The target is the bacterial protein ArsC.

Target sequence: MINVLVLCTGNSARSVLGEALINHLGGGKWRAFSAGSNPTGKVNPLSLEVLAEKGLPTQGYRSKSWDEFARADAPKMDLVVTVCDNAAGEVCPVWPGHPAKVHMGFPDPAAAEGSHEARLAEFRKVYSMIEAKVKRLIELGPERAGEA

Starting binder sequence: SRFERESREWISMIRELEENIRILMKQLEEMIKSGKASEKELKRQVKRIESRRKILGAYIKELKANIERYLNQ

Predicted structure:
């Protein structure tokens, strides 16, 4: 089992989509989790809406602090993936197991303005970008994750 | 031995957490000196330091428990 922690600032959009996509595409060989450096406390409803449109589970996601994964009793990660530039630039916790760290930055879909439809379209776009990177990551494996 | 391996792992984590906290404290000093950080940003940095110190304390507790188990076997 390859354990992956997907990080973003808020843990409400990109990191949730990344968690969902790795679990979906990982074929039972990858297990993803997500967390935030400054969590909002609520998963963006548009994240869940896009997941539902794609037929993926929408239950069980939480916006939560990355400190949960730094505790002595936390699961050991093989890989930590930052998906936004702010989280990549922050002083992250010391992770049990000293996982490899990789950055895969994506635009913030929550920054989109306008109608519900316009905002949802941005989430769909970012979902597709993350999907492509996750497929590449899984093809390469955790040791070559930096090449994805 | 198991005692040595586990103790080394916890000591390594403790040392890295101490350095991690030192870096955060240095950043807090720089934020204060610059005068550019908002009240909210300063409070967030302090809270981050507090959280890392709590995690450090938990690792020290684990090391202590491991030593006690070894001495009482």
């Amino acid at each position: 089992m390859i354990n992956v922690l997907v990080l973003c600032t808020g843990n409400s959009a990109r990191s949730v989509l990344g968690e969902a996509l790795i679990n979906h595409l990982g074929g039972g060989k990858w297990r993803a989790f997500s967390a935030g450096s400054n969590p909002t406390g609520k998963v963006n409803p548009l994240s869940l809406e896009v997941l539902a449109e794609k037929g993926l589970p929408t239950q069980g996601y939480r916006s939560k602090s990355w400190d949960e994964f730094a505790r002595a009793d936390a699961p050991k990660m093989d890989l930590v993936v930052t998906v936004c530039d702010n989280a990549a630039g922050e002083v992250c916790p010391v992770w049990p197991g000293h996982p490899a760290k990789v950055h895969m930055g994506f635009p913030d879909p929550a920054a989109a303005e306008g109608s519900h439809e316009a905002r949802l379209a941005e989430f769909r776009k970012v979902y597709s970008m993350i999907e492509a990177k996750v497929k590449r990551l899984i093809e390469l494996g955790p040791e070559r994750a930096g090449e994805a | 031995s198991r005692f040595e391996r586990e103790s080394r792992e916890w000591i390594s984590m403790i040392r890295e957490l101490e350095e991690n906290i030192r870096i955060l404290m240095k950043q807090l000093e720089e934020m204060i000196k610059s005068g550019k950080a908002s009240e909210k940003e300063l409070k967030r940095q302090v809270k981050r330091i507090e959280s890392r110190r709590k995690i450090l304390g938990a690792y020290i507790k684990e090391l202590k428990a491991n030593i006690e188990r070894y001495l009482n076997q």

All structures and effects described here are model-based predictions, and none has been tested by experiment.

## Variant 1: Leu24Phe

Leu24, in the binder's first helix, packed against the target's Val91. The predicted effect of Leu24Phe on binding was strongly unfavorable, and the starting design remained the running best. The variant could not be placed confidently on the target. A rigid aromatic ring may have been too bulky for the space beside Val91.

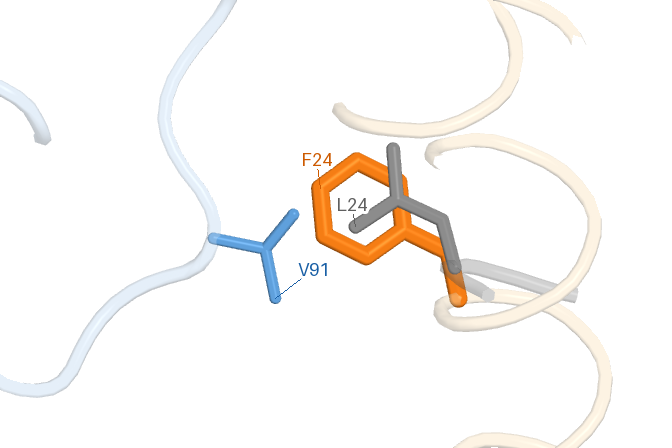
Leu24Phe beside the target's Val91, with the old side chain in gray, the new one in orange and target residues in blue. The close-ups each come from a single predicted structure, whose polar contacts are dashed; the text goes by what most predictions agree on, which may be fewer bonds.

## Variant 2: Asn20Tyr

Asn20, also in the first helix, hydrogen-bonded to the backbone of the target's Cys92 and rested against Val94. Compared with the running best, Asn20Tyr was predicted to reduce affinity, and it was dropped. No reliable binding arrangement emerged. Tyrosine was probably too large to sit where the short amide had approached the target loop.

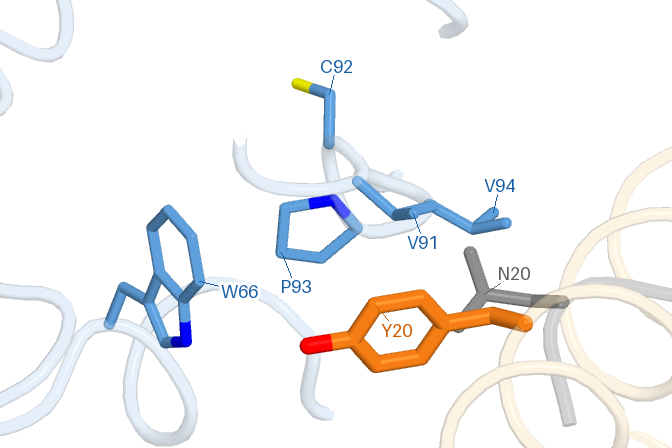
Asn20Tyr with the target's Trp66 and the stretch from Val91 to Val94.

## Variant 3: Glu16Gln

Glu16, in the first helix, lay against the target's Val94 and His98 and hydrogen-bonded to the histidine. The binder with Glu16Gln roughly matched the running best in predicted binding and did not replace it. Glutamine kept the Val94 contact but lost His98, suggesting that neither the negative charge nor that hydrogen bond contributed much.

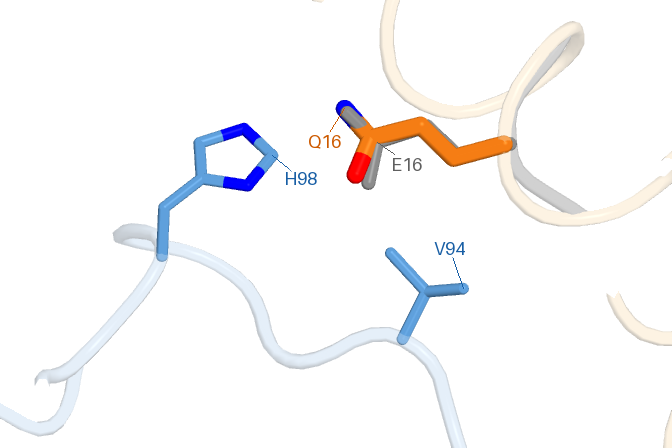
Glu16Gln near the target's Val94 and His98.

## Variant 4: Arg52Val

From the binder's second helix, Arg52 formed a salt bridge with the target's Asp67, hydrogen-bonded to the backbone of Val91 and Cys92, and packed against Pro93. Arg52Val had a strongly unfavorable predicted effect on binding and was discarded. The variant's position on the target was uncertain. Valine has neither arginine's reach nor its hydrogen-bond donors, so the edit likely removed an anchor.

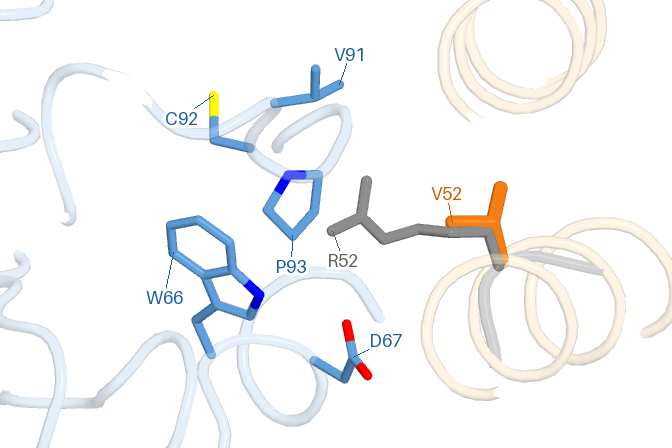
Arg52Val, overlaid on the earlier design's pose, with the target's Trp66, Asp67, Val91, Cys92 and Pro93.

## Variant 5: Arg48Lys

Arg48, a turn earlier in the second helix, made a salt bridge with the target's Glu90. Arg48Lys was predicted to leave affinity about where the running best had it, and arginine was retained. Lysine formed the same salt bridge, so either long, positive side chain appeared to serve.

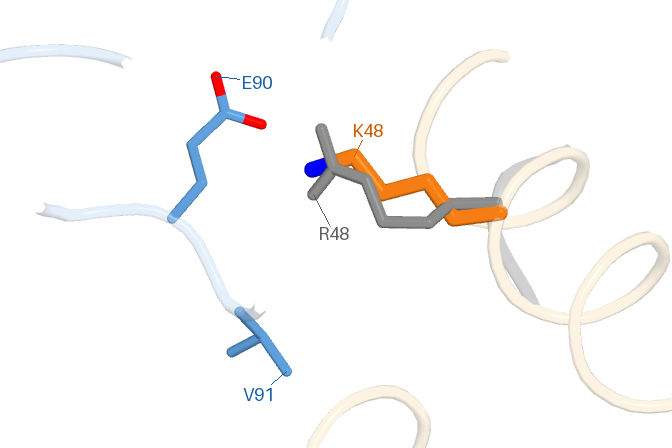
Arg48Lys near the target's Glu90 and Val91.

## Variant 6: Asn20Asp and Tyr59Phe

The binder's Asn20 bonded to the target's Cys92 backbone and touched Val94. Tyr59, in the second helix, hydrogen-bonded to the backbone of the target's Ala70 and packed against Arg71 and Ala72. With Asn20Asp and Tyr59Phe, the binder fell far below the running best in predicted binding, and neither edit was kept.

No dependable complex was modelled. Both edits preserved approximate shape while removing a side-chain hydrogen-bond donor, which could explain the loss, but their shares could not be separated.

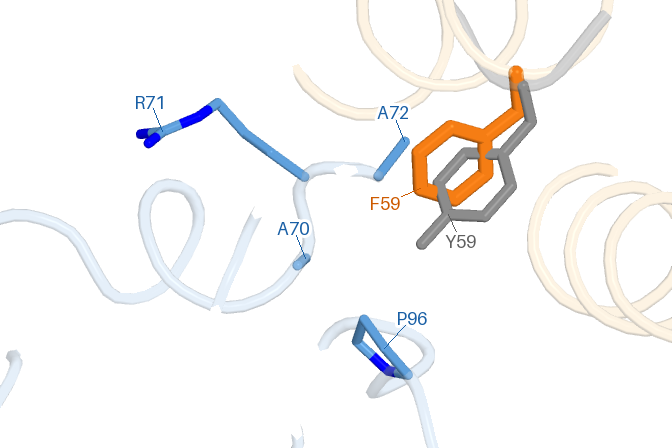
Tyr59Phe, overlaid on the earlier design's pose, with the target's Ala70, Arg71, Ala72 and Pro96.

## Variant 7: Arg48Met and Arg52Phe

The binder's Arg48 paired with the target's Glu90, while Arg52 engaged Asp67 and the loop from Val91 to Pro93. The computed effect of Arg48Met with Arg52Phe on binding was severely unfavorable, and both were dropped. The variant lacked a convincing placement. Hydrophobic side chains probably left the target's acidic groups and backbone carbonyls without partners. Given the Arg52Val result, losing Arg52 may have been enough.

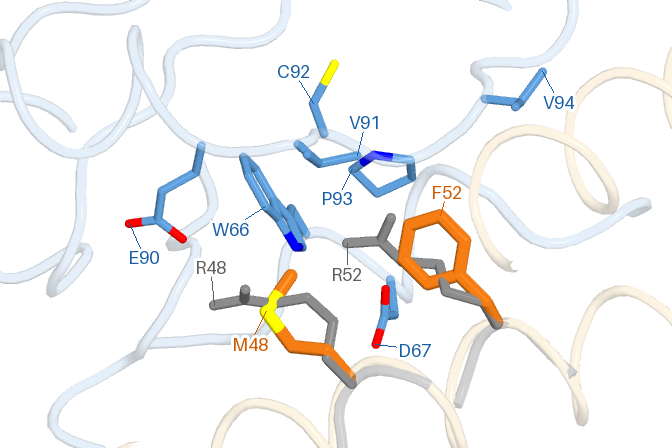
Arg48Met and Arg52Phe, overlaid on the earlier design's pose, with the target's Trp66, Asp67 and Glu90 to Val94.

## Variant 8: Ser12Lys and Ile55Phe

Ser12, in the first helix, only grazed the target's His98. Ile55, in the second, packed against Asp67 and Ala70 on a target helix. Together, Ser12Lys and Ile55Phe were predicted to enhance affinity, and this variant became the running best.

Lys12 lay against His98, and Phe55 extended the old packing to Arg71. The binder's Trp10 also reached the target's Ala72, and Tyr59 gained a hydrogen bond to the Val94 backbone. Meanwhile, the binder's Glu9 and Arg52 lost their salt bridges to Lys76 and Asp67, respectively, and Asn20 stopped packing against Val94. Broader packing plausibly outweighed those losses, though neither edit could be credited alone.

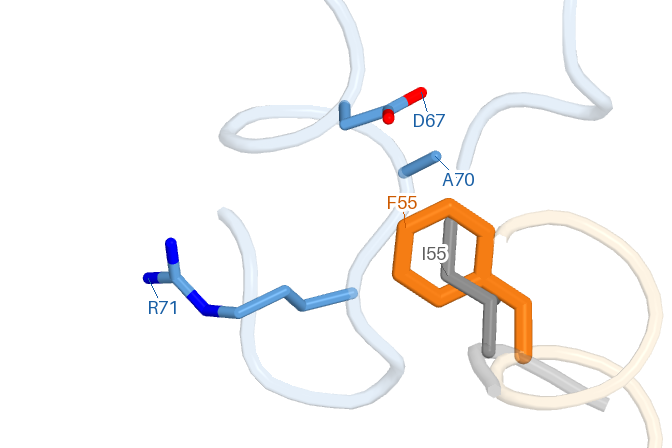
Ile55Phe with the target's Asp67, Ala70 and Arg71.

## Variant 9: Ala58Glu

Ala58, in the second helix, made only marginal contact with the target's Ala72. The binder with Ala58Glu was predicted to outbind the running best and took its place. Glutamate hydrogen-bonded to the Ala72 backbone. Its carboxylate probably accepted the bond from a loop amide, something alanine's methyl group could not do.

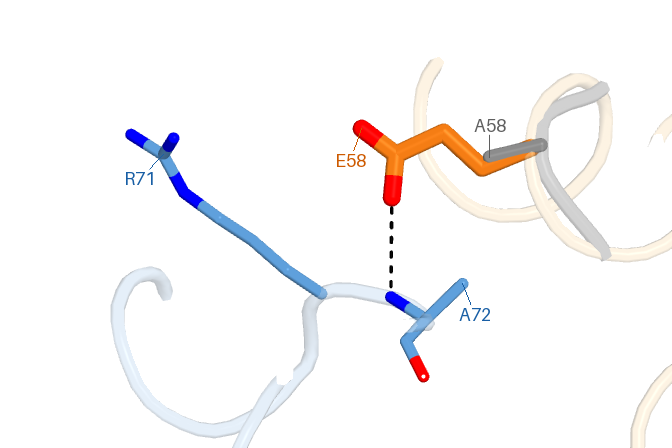
Ala58Glu beside the target's Arg71 and Ala72.

## Variant 10: Glu16Ile

In the running best, the binder's Glu16 now only brushed the target's Val94 and His98. The modelled effect of Glu16Ile on binding was unfavorable, so glutamate stayed.

Isoleucine packed against Val94, and the binder's Asn20 and Tyr59 gained packing with Val91 and Val94, respectively. However, Met13 lost the target's Pro96, and Arg52 lost its bond to the Cys92 backbone. The branched side chain may have nudged the loop away from more useful contacts.

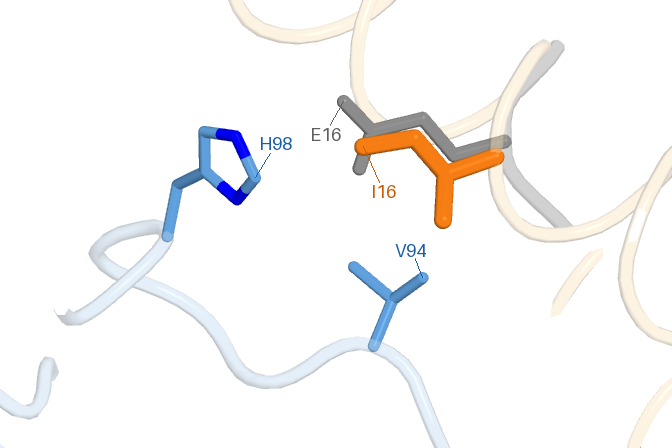
Glu16Ile near the target's Val94 and His98.

## Variant 11: Asn20Met and Ser51His

The binder's Asn20 hydrogen-bonded to the target's Cys92 backbone, and Ser51, in the second helix, did so to Asp67. Compared with the running best, Asn20Met with Ser51His was predicted to reduce affinity sharply, and the pair was discarded. The binder had no well-defined position on the target. Both edits put larger side chains in place of small polar ones, so crowding or lost hydrogen bonds at either site could have been responsible.

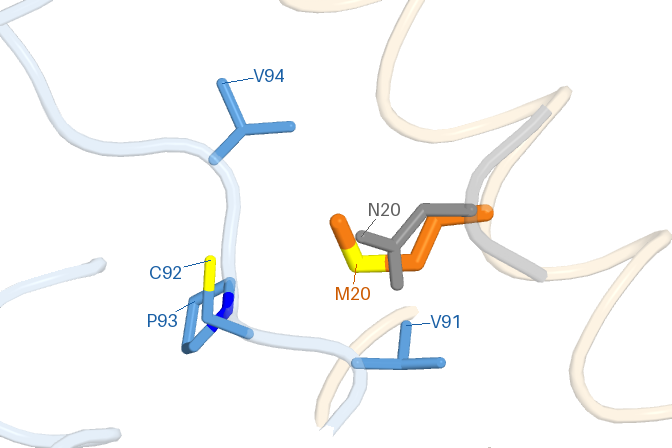
Asn20Met beside the target's Val91, Cys92, Pro93 and Val94.

## Variant 12: Leu17Ala

Leu17, in the first helix, packed against the target's Val94. The binder with Leu17Ala surpassed the running best in predicted binding, and the edit was carried forward. Alanine scarcely reached Val94, but the binder's Met13 gained packing against Trp95. Removing bulk may have let the target loop settle more comfortably against the helix.

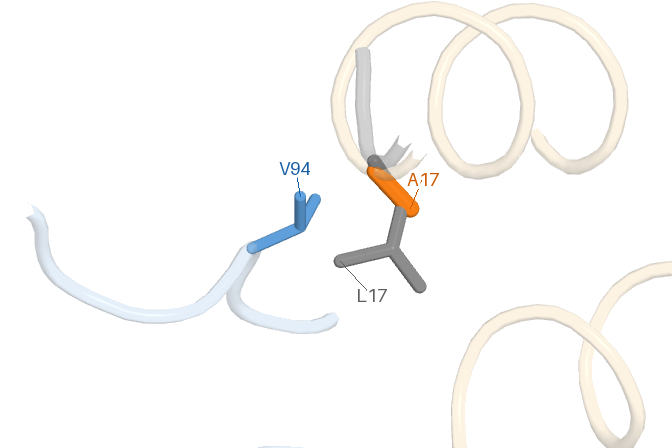
Leu17Ala next to the target's Val94.

## Variant 13: Leu24Ile and Tyr59Leu

The binder's Leu24 rested against the target's Val91. Tyr59 hydrogen-bonded to the backbone of Ala70 and Val94 and packed against Ala72. Leu24Ile with Tyr59Leu had a strongly unfavorable predicted effect on binding, and neither was adopted.

Ile24 still met Val91, whereas Leu59 made no lasting contact. The binder's Phe55 traded Asp67 for Val94, Trp10 lost Ala72, and Met13 lost Trp95. Losing tyrosine's link between two target segments was the likelier cause, although neither edit was tried alone.

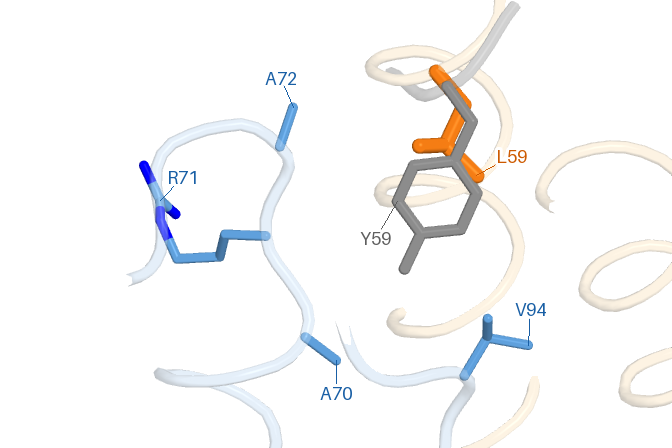
Tyr59Leu with the target's Ala70, Arg71, Ala72 and Val94.

## Variant 14: Phe55Tyr

The binder's Phe55 packed against the target's Asp67, Ala70 and Arg71. Phe55Tyr was predicted to lower affinity relative to the running best and was not kept. Tyrosine touched the same residues, so the contacts did not explain the decline. Its hydroxyl gained no hydrogen bond to the target and may have carried a desolvation cost.

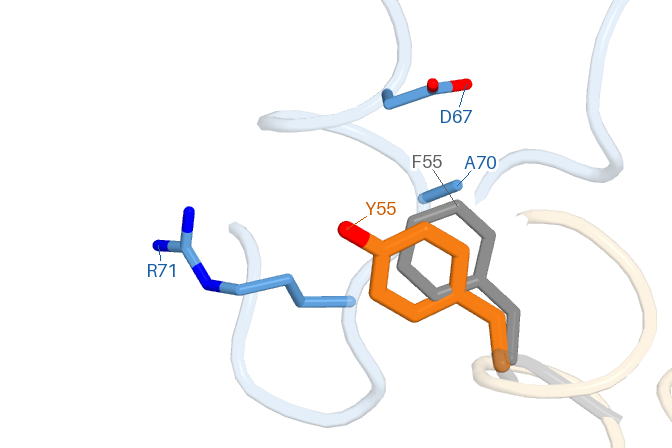
Phe55Tyr with the target's Asp67, Ala70 and Arg71.

## Variant 15: Glu16Asp

At this stage, the binder's Glu16 packed against the target's Val94 and again hydrogen-bonded to His98. The binder with Glu16Asp was about level with the running best in predicted binding, and glutamate was retained. The shorter aspartate kept Val94 but lost the His98 bond. As with glutamine, that bond appeared dispensable.

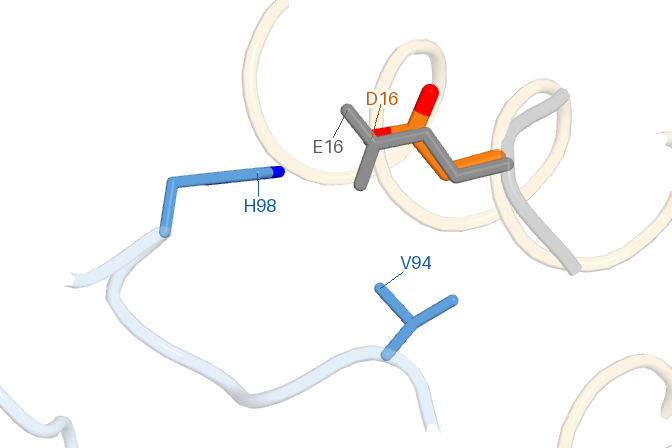
Glu16Asp near the target's Val94 and His98.

## Variant 16: Arg52Asp and Phe55Leu

The binder's Arg52 bonded to the backbone of the target's Val91 and Cys92 and lay against Pro93, while Phe55 covered Asp67, Ala70 and Arg71. The predicted effect of Arg52Asp with Phe55Leu on binding was strongly unfavorable, and both were dropped.

Asp52 put a negative charge near the target's Asp67, and Leu55 reached only Ala70 and Arg71. The binder's Arg48 picked up a bond to the Val91 backbone, but Leu24 lost its packing there. Repulsion and the missing arginine contacts were plausible causes, though the smaller Leu55 may also have contributed.

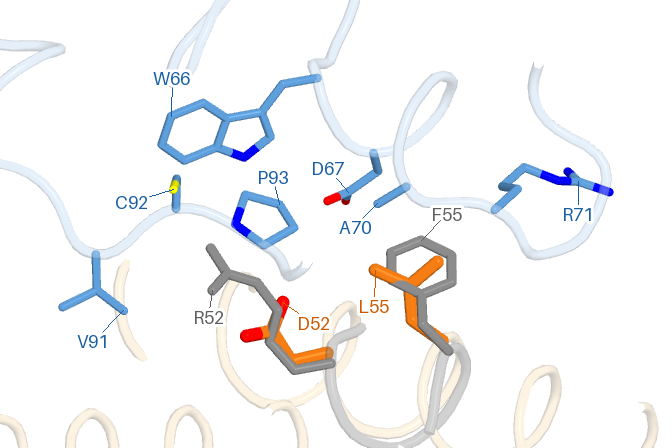
Arg52Asp and Phe55Leu with the target's Trp66, Asp67, Ala70, Arg71 and Val91 to Pro93.

## Variant 17: Asn20Leu

By now, the binder's Asn20 only skimmed the target loop from Val91 to Val94. Compared with the running best, Asn20Leu was predicted to weaken binding, so asparagine stayed.

Leucine packed against Pro93. The binder's Arg52 regained its Asp67 salt bridge but lost its backbone bonds to Val91 and Cys92. Arg48 bonded to the Val91 backbone, and Arg44 came away from the target's Asn38. Leucine may have displaced Arg52 from the loop, a loss the salt bridge apparently did not repay.

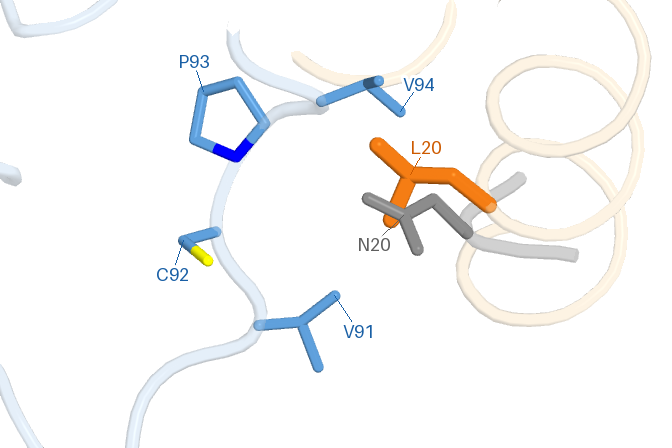
Asn20Leu beside the target's Val91, Cys92, Pro93 and Val94.

## Variant 18: Ala17Ile

The binder's Ala17 was only lightly in contact with the target's Val94. With Ala17Ile, the binder was predicted to underperform the running best by a wide margin, and alanine was kept.

Isoleucine packed against Val94, as did the binder's Asn20, and Glu16 gained packing with His98. However, Met13 lost Trp95 and Pro96, and Trp10 lost Ala72. Consistent with the gain from Leu17Ala, bulk here seemed to hold the earlier part of the first helix off the target.

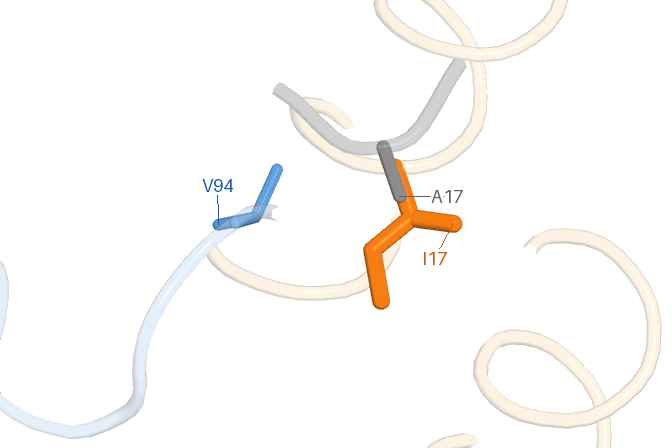
Ala17Ile next to the target's Val94.

## The final design

The best design overall was variant 12, carrying Ser12Lys, Leu17Ala, Ile55Phe and Ala58Glu. It was predicted to bind far better than the starting design, with a confidently modelled interface.

Final binder sequence: SRFERESREWIKMIREAEENIRILMKQLEEMIKSGKASEKELKRQVKRIESRRKFLGEYIKELKANIERYLNQ

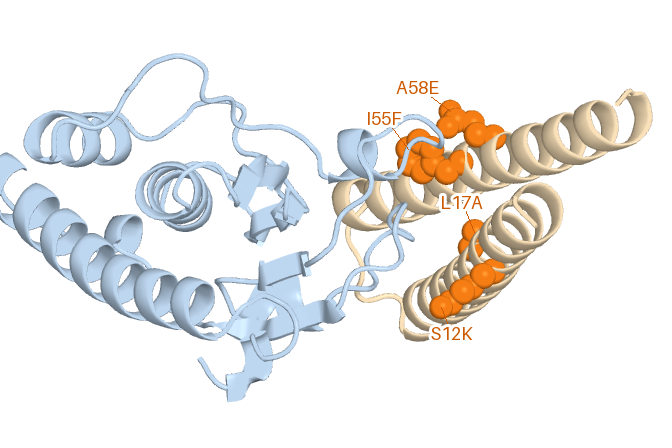
The whole final complex, with the target in pale blue, the binder in pale orange and side chains that differ from the start as orange spheres.

## What ArsC wants from a binder

The predictions favored a binder that gripped both the target's Glu90 to His98 loop and its Asp67 to Ala72 segment. In the binder's second helix, they favored arginine at 52, whose bonds to the loop backbone seemed more valuable than its salt bridge. Tyrosine at 59 linked the two target segments, and every variant replacing it did much worse, though always alongside another edit. Phenylalanine at 55 was preferred to tyrosine, and glutamate at 58 added a backbone bond. Ser51 bonded to the target's Asp67, and Arg44 engaged Ser37, Asn38 and Glu90. Position 48 accepted arginine or lysine.

In the first helix, the predictions favored alanine at 17, apparently leaving Met13 room to lie along the target's Val94, Trp95, Pro96 and His98. Trp10, Lys12 and Leu24 supplied packing against the target's Ala72, His98 and Val91, respectively. Position 16 tolerated the polar glutamate, glutamine and aspartate, while no replacement tried at 20 matched asparagine.

The changes to avoid, by these predictions, were replacing Arg52, putting isoleucine at 16, adding bulk at 17 or 20, and placing phenylalanine at 24. Extra hydrophobic contact with the target's Pro93 or Val94 repeatedly came with weaker predicted binding when it cost the contacts made by the binder's Met13 or Arg52.